Student: The target is an arthropod protein containing a UBC core domain, the fold of ubiquitin-conjugating enzymes. Its site combines a helical face near the N-terminus with neighbouring loops and strand residues.

Target sequence: MEGQYNLRSPAVKRLMREAQELHEATEEYFAQPLEDNLFEWHFTVRGPPESEFDGGVYHGRVILPPDYPMKPPSIILLTPNGRFETNKKICLSISGHHPESWQPSWSLRTALLAIIGFMPTHGSGAIGSLDYSPQERKQLAKKSQSWTCPNCGPIARLLKERSQEPQDVAGDKEAREQAAQIMFKDASERSTVPGTGEKTKSRSRRNQQHYRHSATPVV

Starting minibinder, 90 residues: MSERWRDMDEDELNEAIFEELLKGVAEKNPGWSEAEQRAAARETLEVLRELLEEIGLDFQEFAAGADEEELNSPEGILRAMVRYIRRRRQ

In silico complex, binder last:
Amino acid sequence: MEGQYNLRSPAVKRLMREAQELHEATEEYFAQPLEDNLFEWHFTVRGPPESEFDGGVYHGRVILPPDYPMKPPSIILLTPNGRFETNKKICLSISGHHPESWQPSWSLRTALLAIIGFMPTHGSGAIGSLDYSPQERKQLAKKSQSWTCPNCGPIARLLKERSQEPQDVAGDKEAREQAAQIMFKDASERSTVPGTGEKTKSRSRRNQQHYRHSATPVV
Amino acid sequence: MSERWRDMDEDELNEAIFEELLKGVAEKNPGWSEAEQRAAARETLEVLRELLEEIGLDFQEFAAGADEEELNSPEGILRAMVRYIRRRRQ
Repeated sequence: MEGQYNLRSPAVKRLMREAQELHEATEEYFAQPLEDNLFEWHFTVRGPPESEFDGGVYHGRVILPPDYPMKPPSIILLTPNGRFETNKKICLSISGHHPESWQPSWSLRTALLAIIGFMPTHGSGAIGSLDYSPQERKQLAKKSQSWTCPNCGPIARLLKERSQEPQDVAGDKEAREQAAQIMFKDASERSTVPGTGEKTKSRSRRNQQHYRHSATPVV
Repeated sequence: MSERWRDMDEDELNEAIFEELLKGVAEKNPGWSEAEQRAAARETLEVLRELLEEIGLDFQEFAAGADEEELNSPEGILRAMVRYIRRRRQ
């Protein structure tokens, strides 16, 4: 009888519970499973305010392992954003510190908030990072507002409309605290993407003369 | 969606869903005895109802929105549950 039905799977139970908890969009994020695959979700996040991503809307996929939540989700951005390569897995990790690794009590809400918080960080040489200029990222943020997913339709509609009033979203406070512990790094054994978009830099001793050459490669 | 399921009461829905589960179990396990097949279908129905209760979904609303053909496999059951969640009011 076992093996015919997975309704008792801890992953299935957990993902169904999270789907119910997340079925309402917020102003910052929305995610839901594909109708025919509980282990693949599509998400949408709003770019952090007061950043190069402000006003942007970004869509992606969450891929869940069969033993979720014992192992972390994988994240893939689909919407061009200038920070992360599209269609490439970003693995959740904590830099060199095992006690702050993915915790089974953490949620997809935590992962989504971590993505949002990680976007404005500098990606110096990290796997899957793009080193677009601030101006290029702002242009992509504008373009993202009209981006459309073949499965989900126009992505801007998937988020709750922004308001002037703060949202009181259950669970967000705890999830933000957890998200602050997550970093997106290449595991040394799992990297499939060279994270060496690094530009020349520390050779210059003098000055900002070199901001010119770093602005050039983008065209 | 089965038109006949819309008018069923809860006991009738339980029986209808059990019979669809039994079809799926029997197809996947033709070498099992009828008693084993029925026991597995009964357990699956119990697990389905327990899961719906845990996540706060109503059994009759779930059944009313499900396609009969979906309820004979775990994949179909999960698809029906996801579809129900996606359609709930906010």

Tutor: Every structure and binding outcome here is computed, not measured. At the start, binder helices 3 and 5 cover the target's hydrophobic L7, V12 and M16. Around them, binder E43, E54 and R83 form salt bridges with target R8, R17 and E35, respectively. Each step mutates the current lead, the best binder so far.

Student: Should P74F bind worse than the starting design?

Tutor: No, it is predicted to bind about the same. Proline touches target Y5, and phenylalanine also reaches N6 and L7. However, binder L78 loses target L7 and V12, which may cancel the gain. P74 stays.

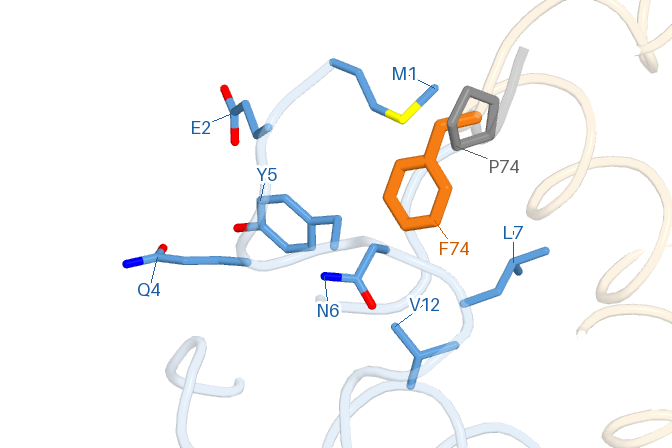
P74F near target Y5, N6 and L7, with the old side chain gray, the new one orange and target residues blue. Dashes in these pictures mark polar contacts in a single prediction; the discussion ignores those that don't recur across predictions.

Student: How does predicted affinity change with L21F?

Tutor: It holds steady. Neither side chain at this helix 2 position keeps contact with the target, and L21 stays.

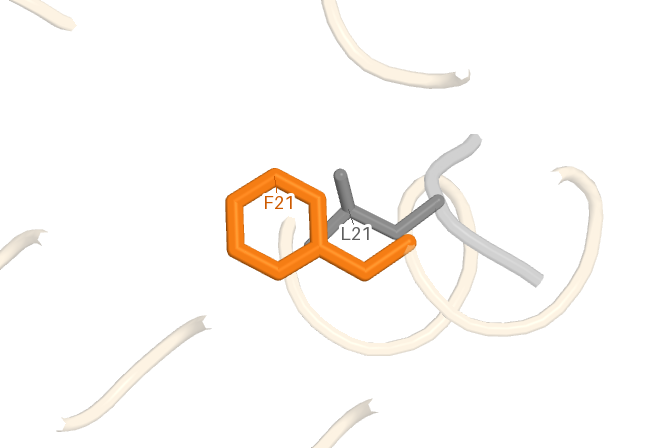
L21F, with no target residue close enough to draw.

Student: What do K28L, E43R and R86L together do to binding?

Tutor: They weaken predicted binding and are dropped. E43R replaces the salt bridge to target R8 with a like charge. R86L still touches target Q32 and adds E35, but loses the hydrogen bond to the P33 backbone. Binder L78 also loses target M16, while position 28 makes no lasting contact. Either polar loss could be responsible.

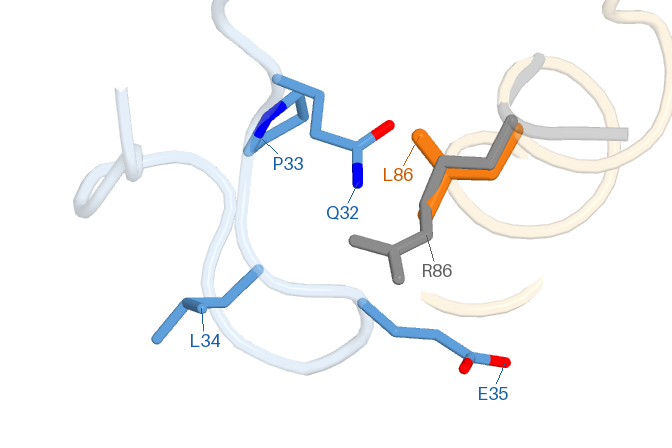
R86L beside target Q32, P33 and E35.

Student: Rate L51F: helps, hurts or neutral?

Tutor: It hurts predicted binding, so L51 stays. On helix 3, leucine rests against target K13, while phenylalanine also touches L7, V12 and M16. More contact need not mean a better fit, and the ring may be too bulky here.

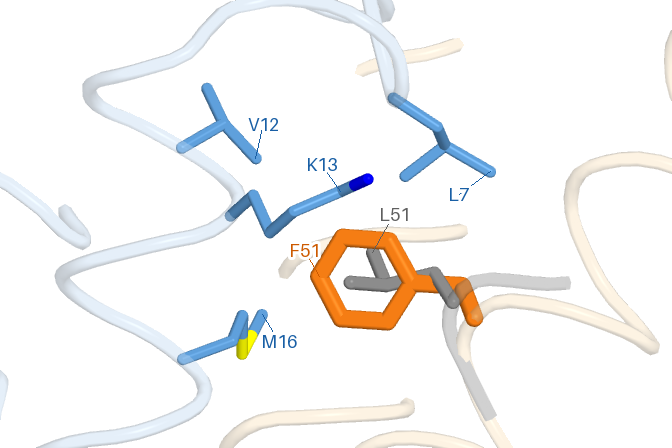
L51F among target L7, V12, K13 and M16.

Student: Does K28Q improve affinity?

Tutor: No, predicted affinity is steady. Neither residue engages the target consistently from helix 2, and K28 remains.

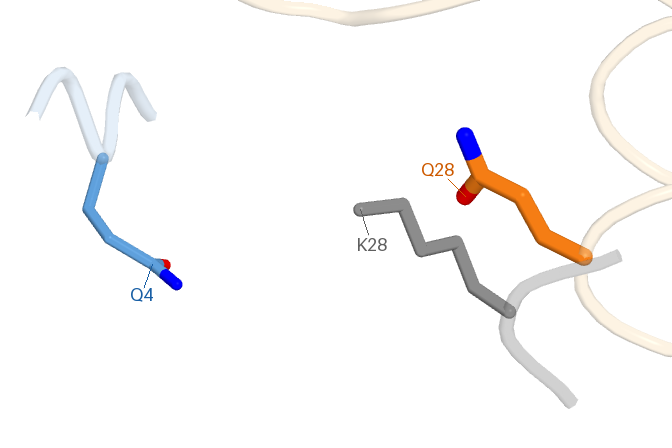
K28Q with target Q4.

Student: Should M81L bind worse than the current lead?

Tutor: No, similar binding is expected. Both side chains reach target M16 from helix 5, so leucine seems an adequate substitute, although binder L78 and V82 lose their contacts there. M81 is retained.

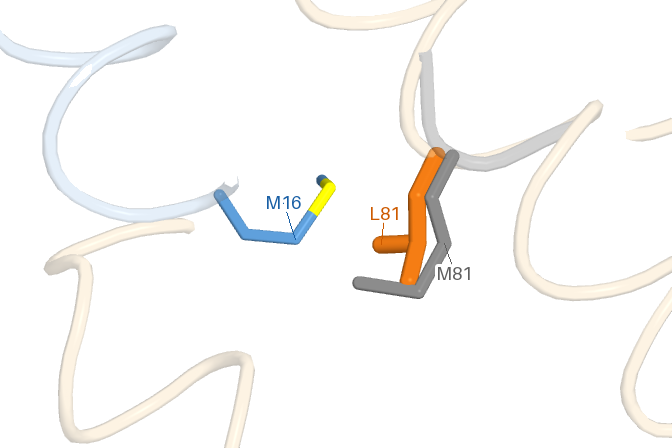
M81L beside target M16.

Student: Describe the change in predicted affinity from E54Q, R86V and R88I.

Tutor: It falls, and none is kept. Position 54 trades its salt bridge with target R17 for a hydrogen bond to K13. Binder V86 touches target Q32 and E35 but loses the hydrogen bond to P33, and binder I88 meets target H23 in place of a hydrogen bond to Q20. Elsewhere, binder R87 gains a salt bridge to target E35, while binder L78 and V82 lose target M16. The lost polar bonds may matter, but this step isolates no single mutation.

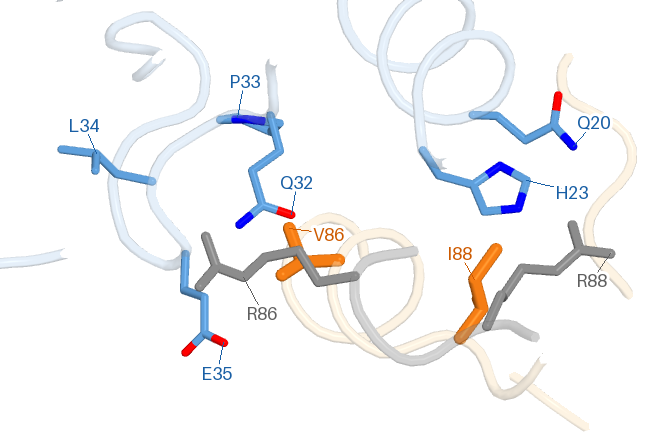
R86V and R88I with target Q20, H23, Q32, P33 and E35.

Student: What does L78V do to binding?

Tutor: Nothing notable in the prediction. Leucine covers target L7, V12 and M16, whereas valine touches Y5, M16 and L38. One set of hydrophobic contacts apparently replaces another, and L78 stays.

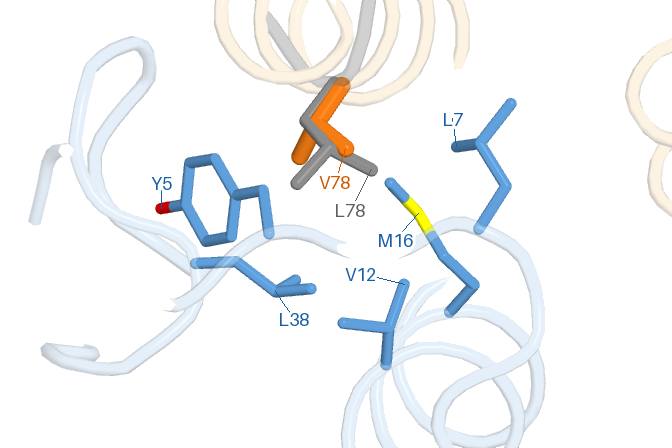
L78V among target Y5, L7, V12, M16 and L38.

Student: Does E75P help, hurt or make no difference?

Tutor: It helps predicted binding greatly, and this variant becomes the current lead. Glutamate has no stable target contact, while proline lies against target Y5. Proline rings pack well on aromatic side chains, and proline is often tolerated in a helix's first turn, so it may also steady the start of helix 5.

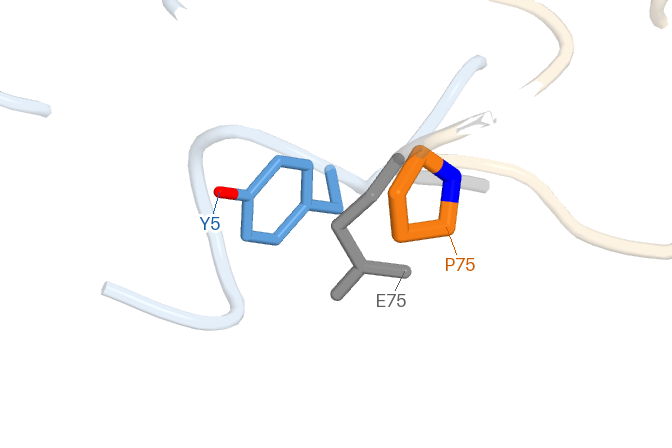
E75P beside target Y5.

Student: Does V25E improve affinity?

Tutor: No, computed affinity is about the same. This helix 2 position has no persistent target contact with either residue, and V25 stays.

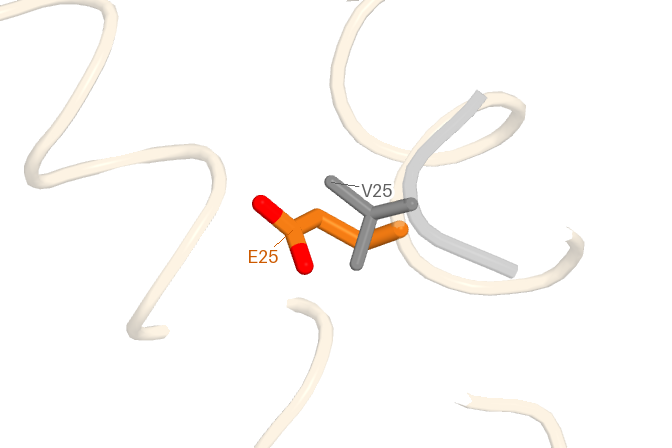
V25E, with no target residue near enough to show.

Student: Should V47A bind worse than the current lead?

Tutor: No, it is predicted to bind better and is carried forward. Alanine keeps valine's contacts with target L7 and R8, and binder E50 gains a salt bridge to that arginine. The smaller side chain may let helix 3 settle more comfortably against this loop.

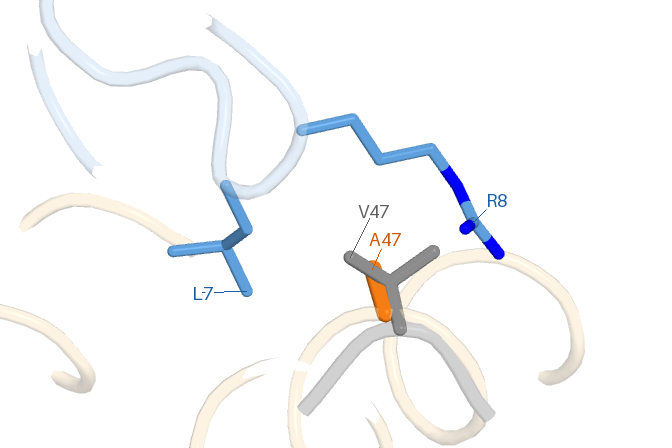
V47A beside target L7 and R8.

Student: How does predicted affinity respond to R79N?

Tutor: It holds steady, so the mutation is not adopted. The contact from this helix 5 position moves from target E35 to D36. Nearby, binder I55 trades target R17 for a backbone hydrogen bond to Q20, and binder L78 and V82 pick up target V12 and L38, with no evident net benefit.

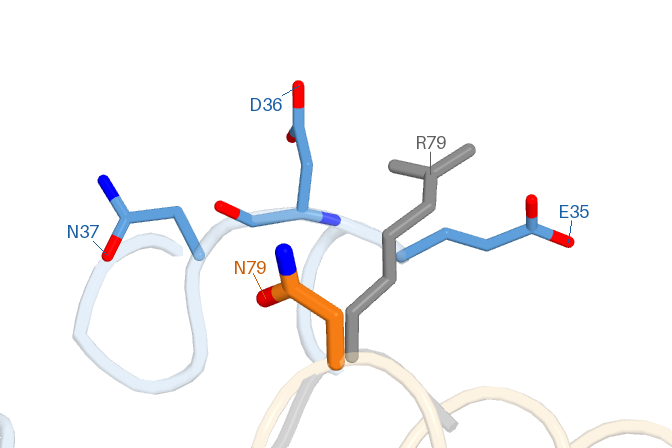
R79N near target E35, D36 and N37.

Student: What does I55Y do to binding?

Tutor: It weakens predicted binding sharply and is dropped. Tyrosine keeps isoleucine's contacts with target M16 and R17, and adds packing on K13 and a hydrogen bond to its backbone. Yet binder L78 and V82 lose target M16, even as binder I85 gains it. The large ring on helix 3 may disturb how helix 5 sits.

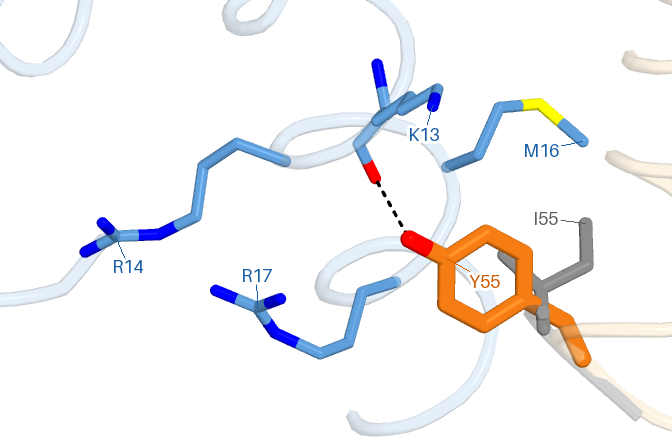
I55Y among target K13, M16 and R17.

Student: Rate I55V, R79T and R88L together: helps, hurts or neutral?

Tutor: The combination helps predicted binding, and all three join the current lead. Binder V55 keeps target M16 and R17 and adds Q20. Binder T79 still touches target E35 and now hydrogen-bonds to its backbone. Binder L88 rests on target H23, where arginine only grazes Q20 and H23. Binder I85 also gains target M16 and Q20, while binder L78 shifts from target M16 to V12. The credit belongs to the group, since no mutation appears alone.

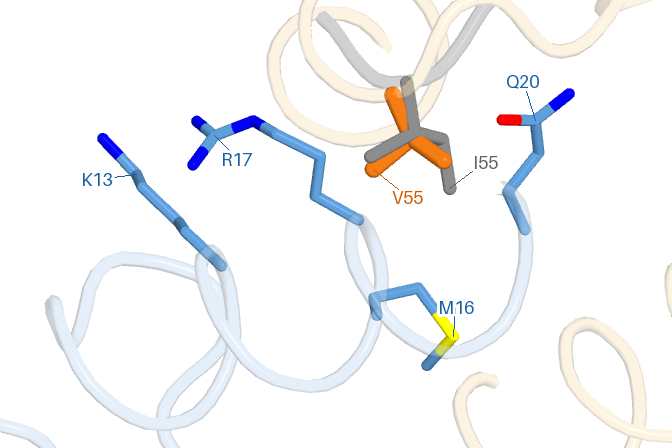
I55V with target K13, M16, R17 and Q20.

Student: Does A47R improve affinity?

Tutor: No, predicted affinity drops steeply, and A47 stays. Arginine still touches target L7 and R8, but puts a positive charge beside R8. Repulsion and crowding probably both contribute, consistent with alanine also outdoing valine.

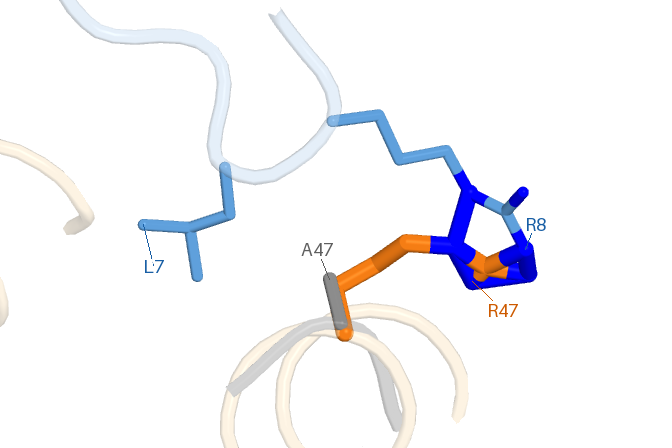
A47R beside target L7 and R8.

Student: Should L51V bind worse than the current lead?

Tutor: Yes, weaker binding is predicted, so L51 remains. Valine touches target L7 and M16 instead of K13. Binder E50 gains a salt bridge to target K13, but binder P74, L78 and V82 lose target L7, V12 and M16, respectively. Since phenylalanine also does worse, leucine's size and shape seem to suit this spot.

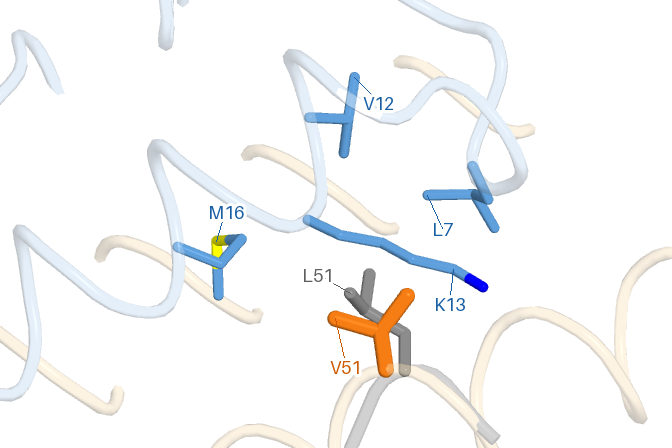
L51V among target L7, V12, K13 and M16.

Student: Describe the change in predicted affinity from I77Y.

Tutor: It falls, and I77 is kept. Both residues contact target L7, but with tyrosine, binder P74 and L78 lose that contact while binder L48 gains it. Binder L78 loses target V12 too. The ring may displace its helix 5 neighbours.

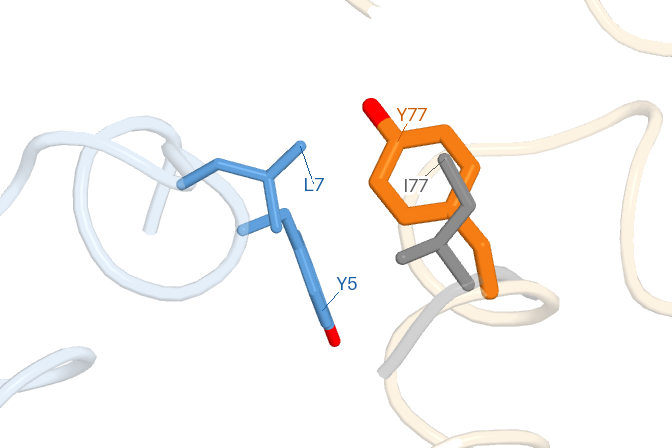
I77Y near target Y5 and L7.

Student: Which design comes out best overall?

Tutor: The one carrying V47A, I55V, E75P, R79T and R88L. It is predicted to bind far better than the start, with a confidently modelled interface.

Its sequence: MSERWRDMDEDELNEAIFEELLKGVAEKNPGWSEAEQRAAARETLEALRELLEEVGLDFQEFAAGADEEELNSPPGILTAMVRYIRRLRQ

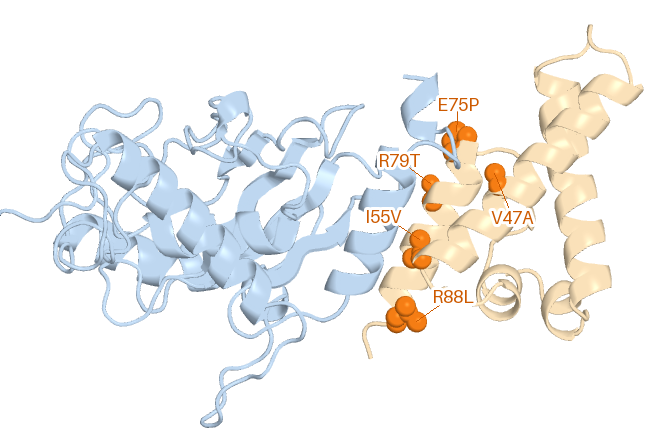
The final complex, with the target pale blue, the binder pale orange and side chains that differ from the start as orange spheres.

Student: What does this target want from a binder?

Tutor: The predictions favor a closely fitted hydrophobic centre. On helix 5, binder P74, P75, I77 and L78 cover target Y5, L7 and V12, with proline at 75 giving the clearest single gain. Binder M81, V82 and I85 surround target M16. On helix 3, they favor a small residue at 47, leucine at 51 and a compact aliphatic residue at 55.

Around that centre, the preferred design has complementary polar groups. Binder E43, E46 and E50 face target R8, binder E54 pairs with target K13 and R17, and binder R83 and R86 meet target E35, with R86 also bonding to the target's P33 backbone. Binder T79 at target E35 and binder L88 at target H23 are supported only together with V55.

The predictions argue against positive charge near target R8, aromatic bulk at binder positions 51, 55 and 77, and shrinking L51 to valine. Replacing binder R86 with a hydrophobic residue looks risky, though that evidence comes only from combinations. Single mutations on helix 2, away from the interface, make little predicted difference.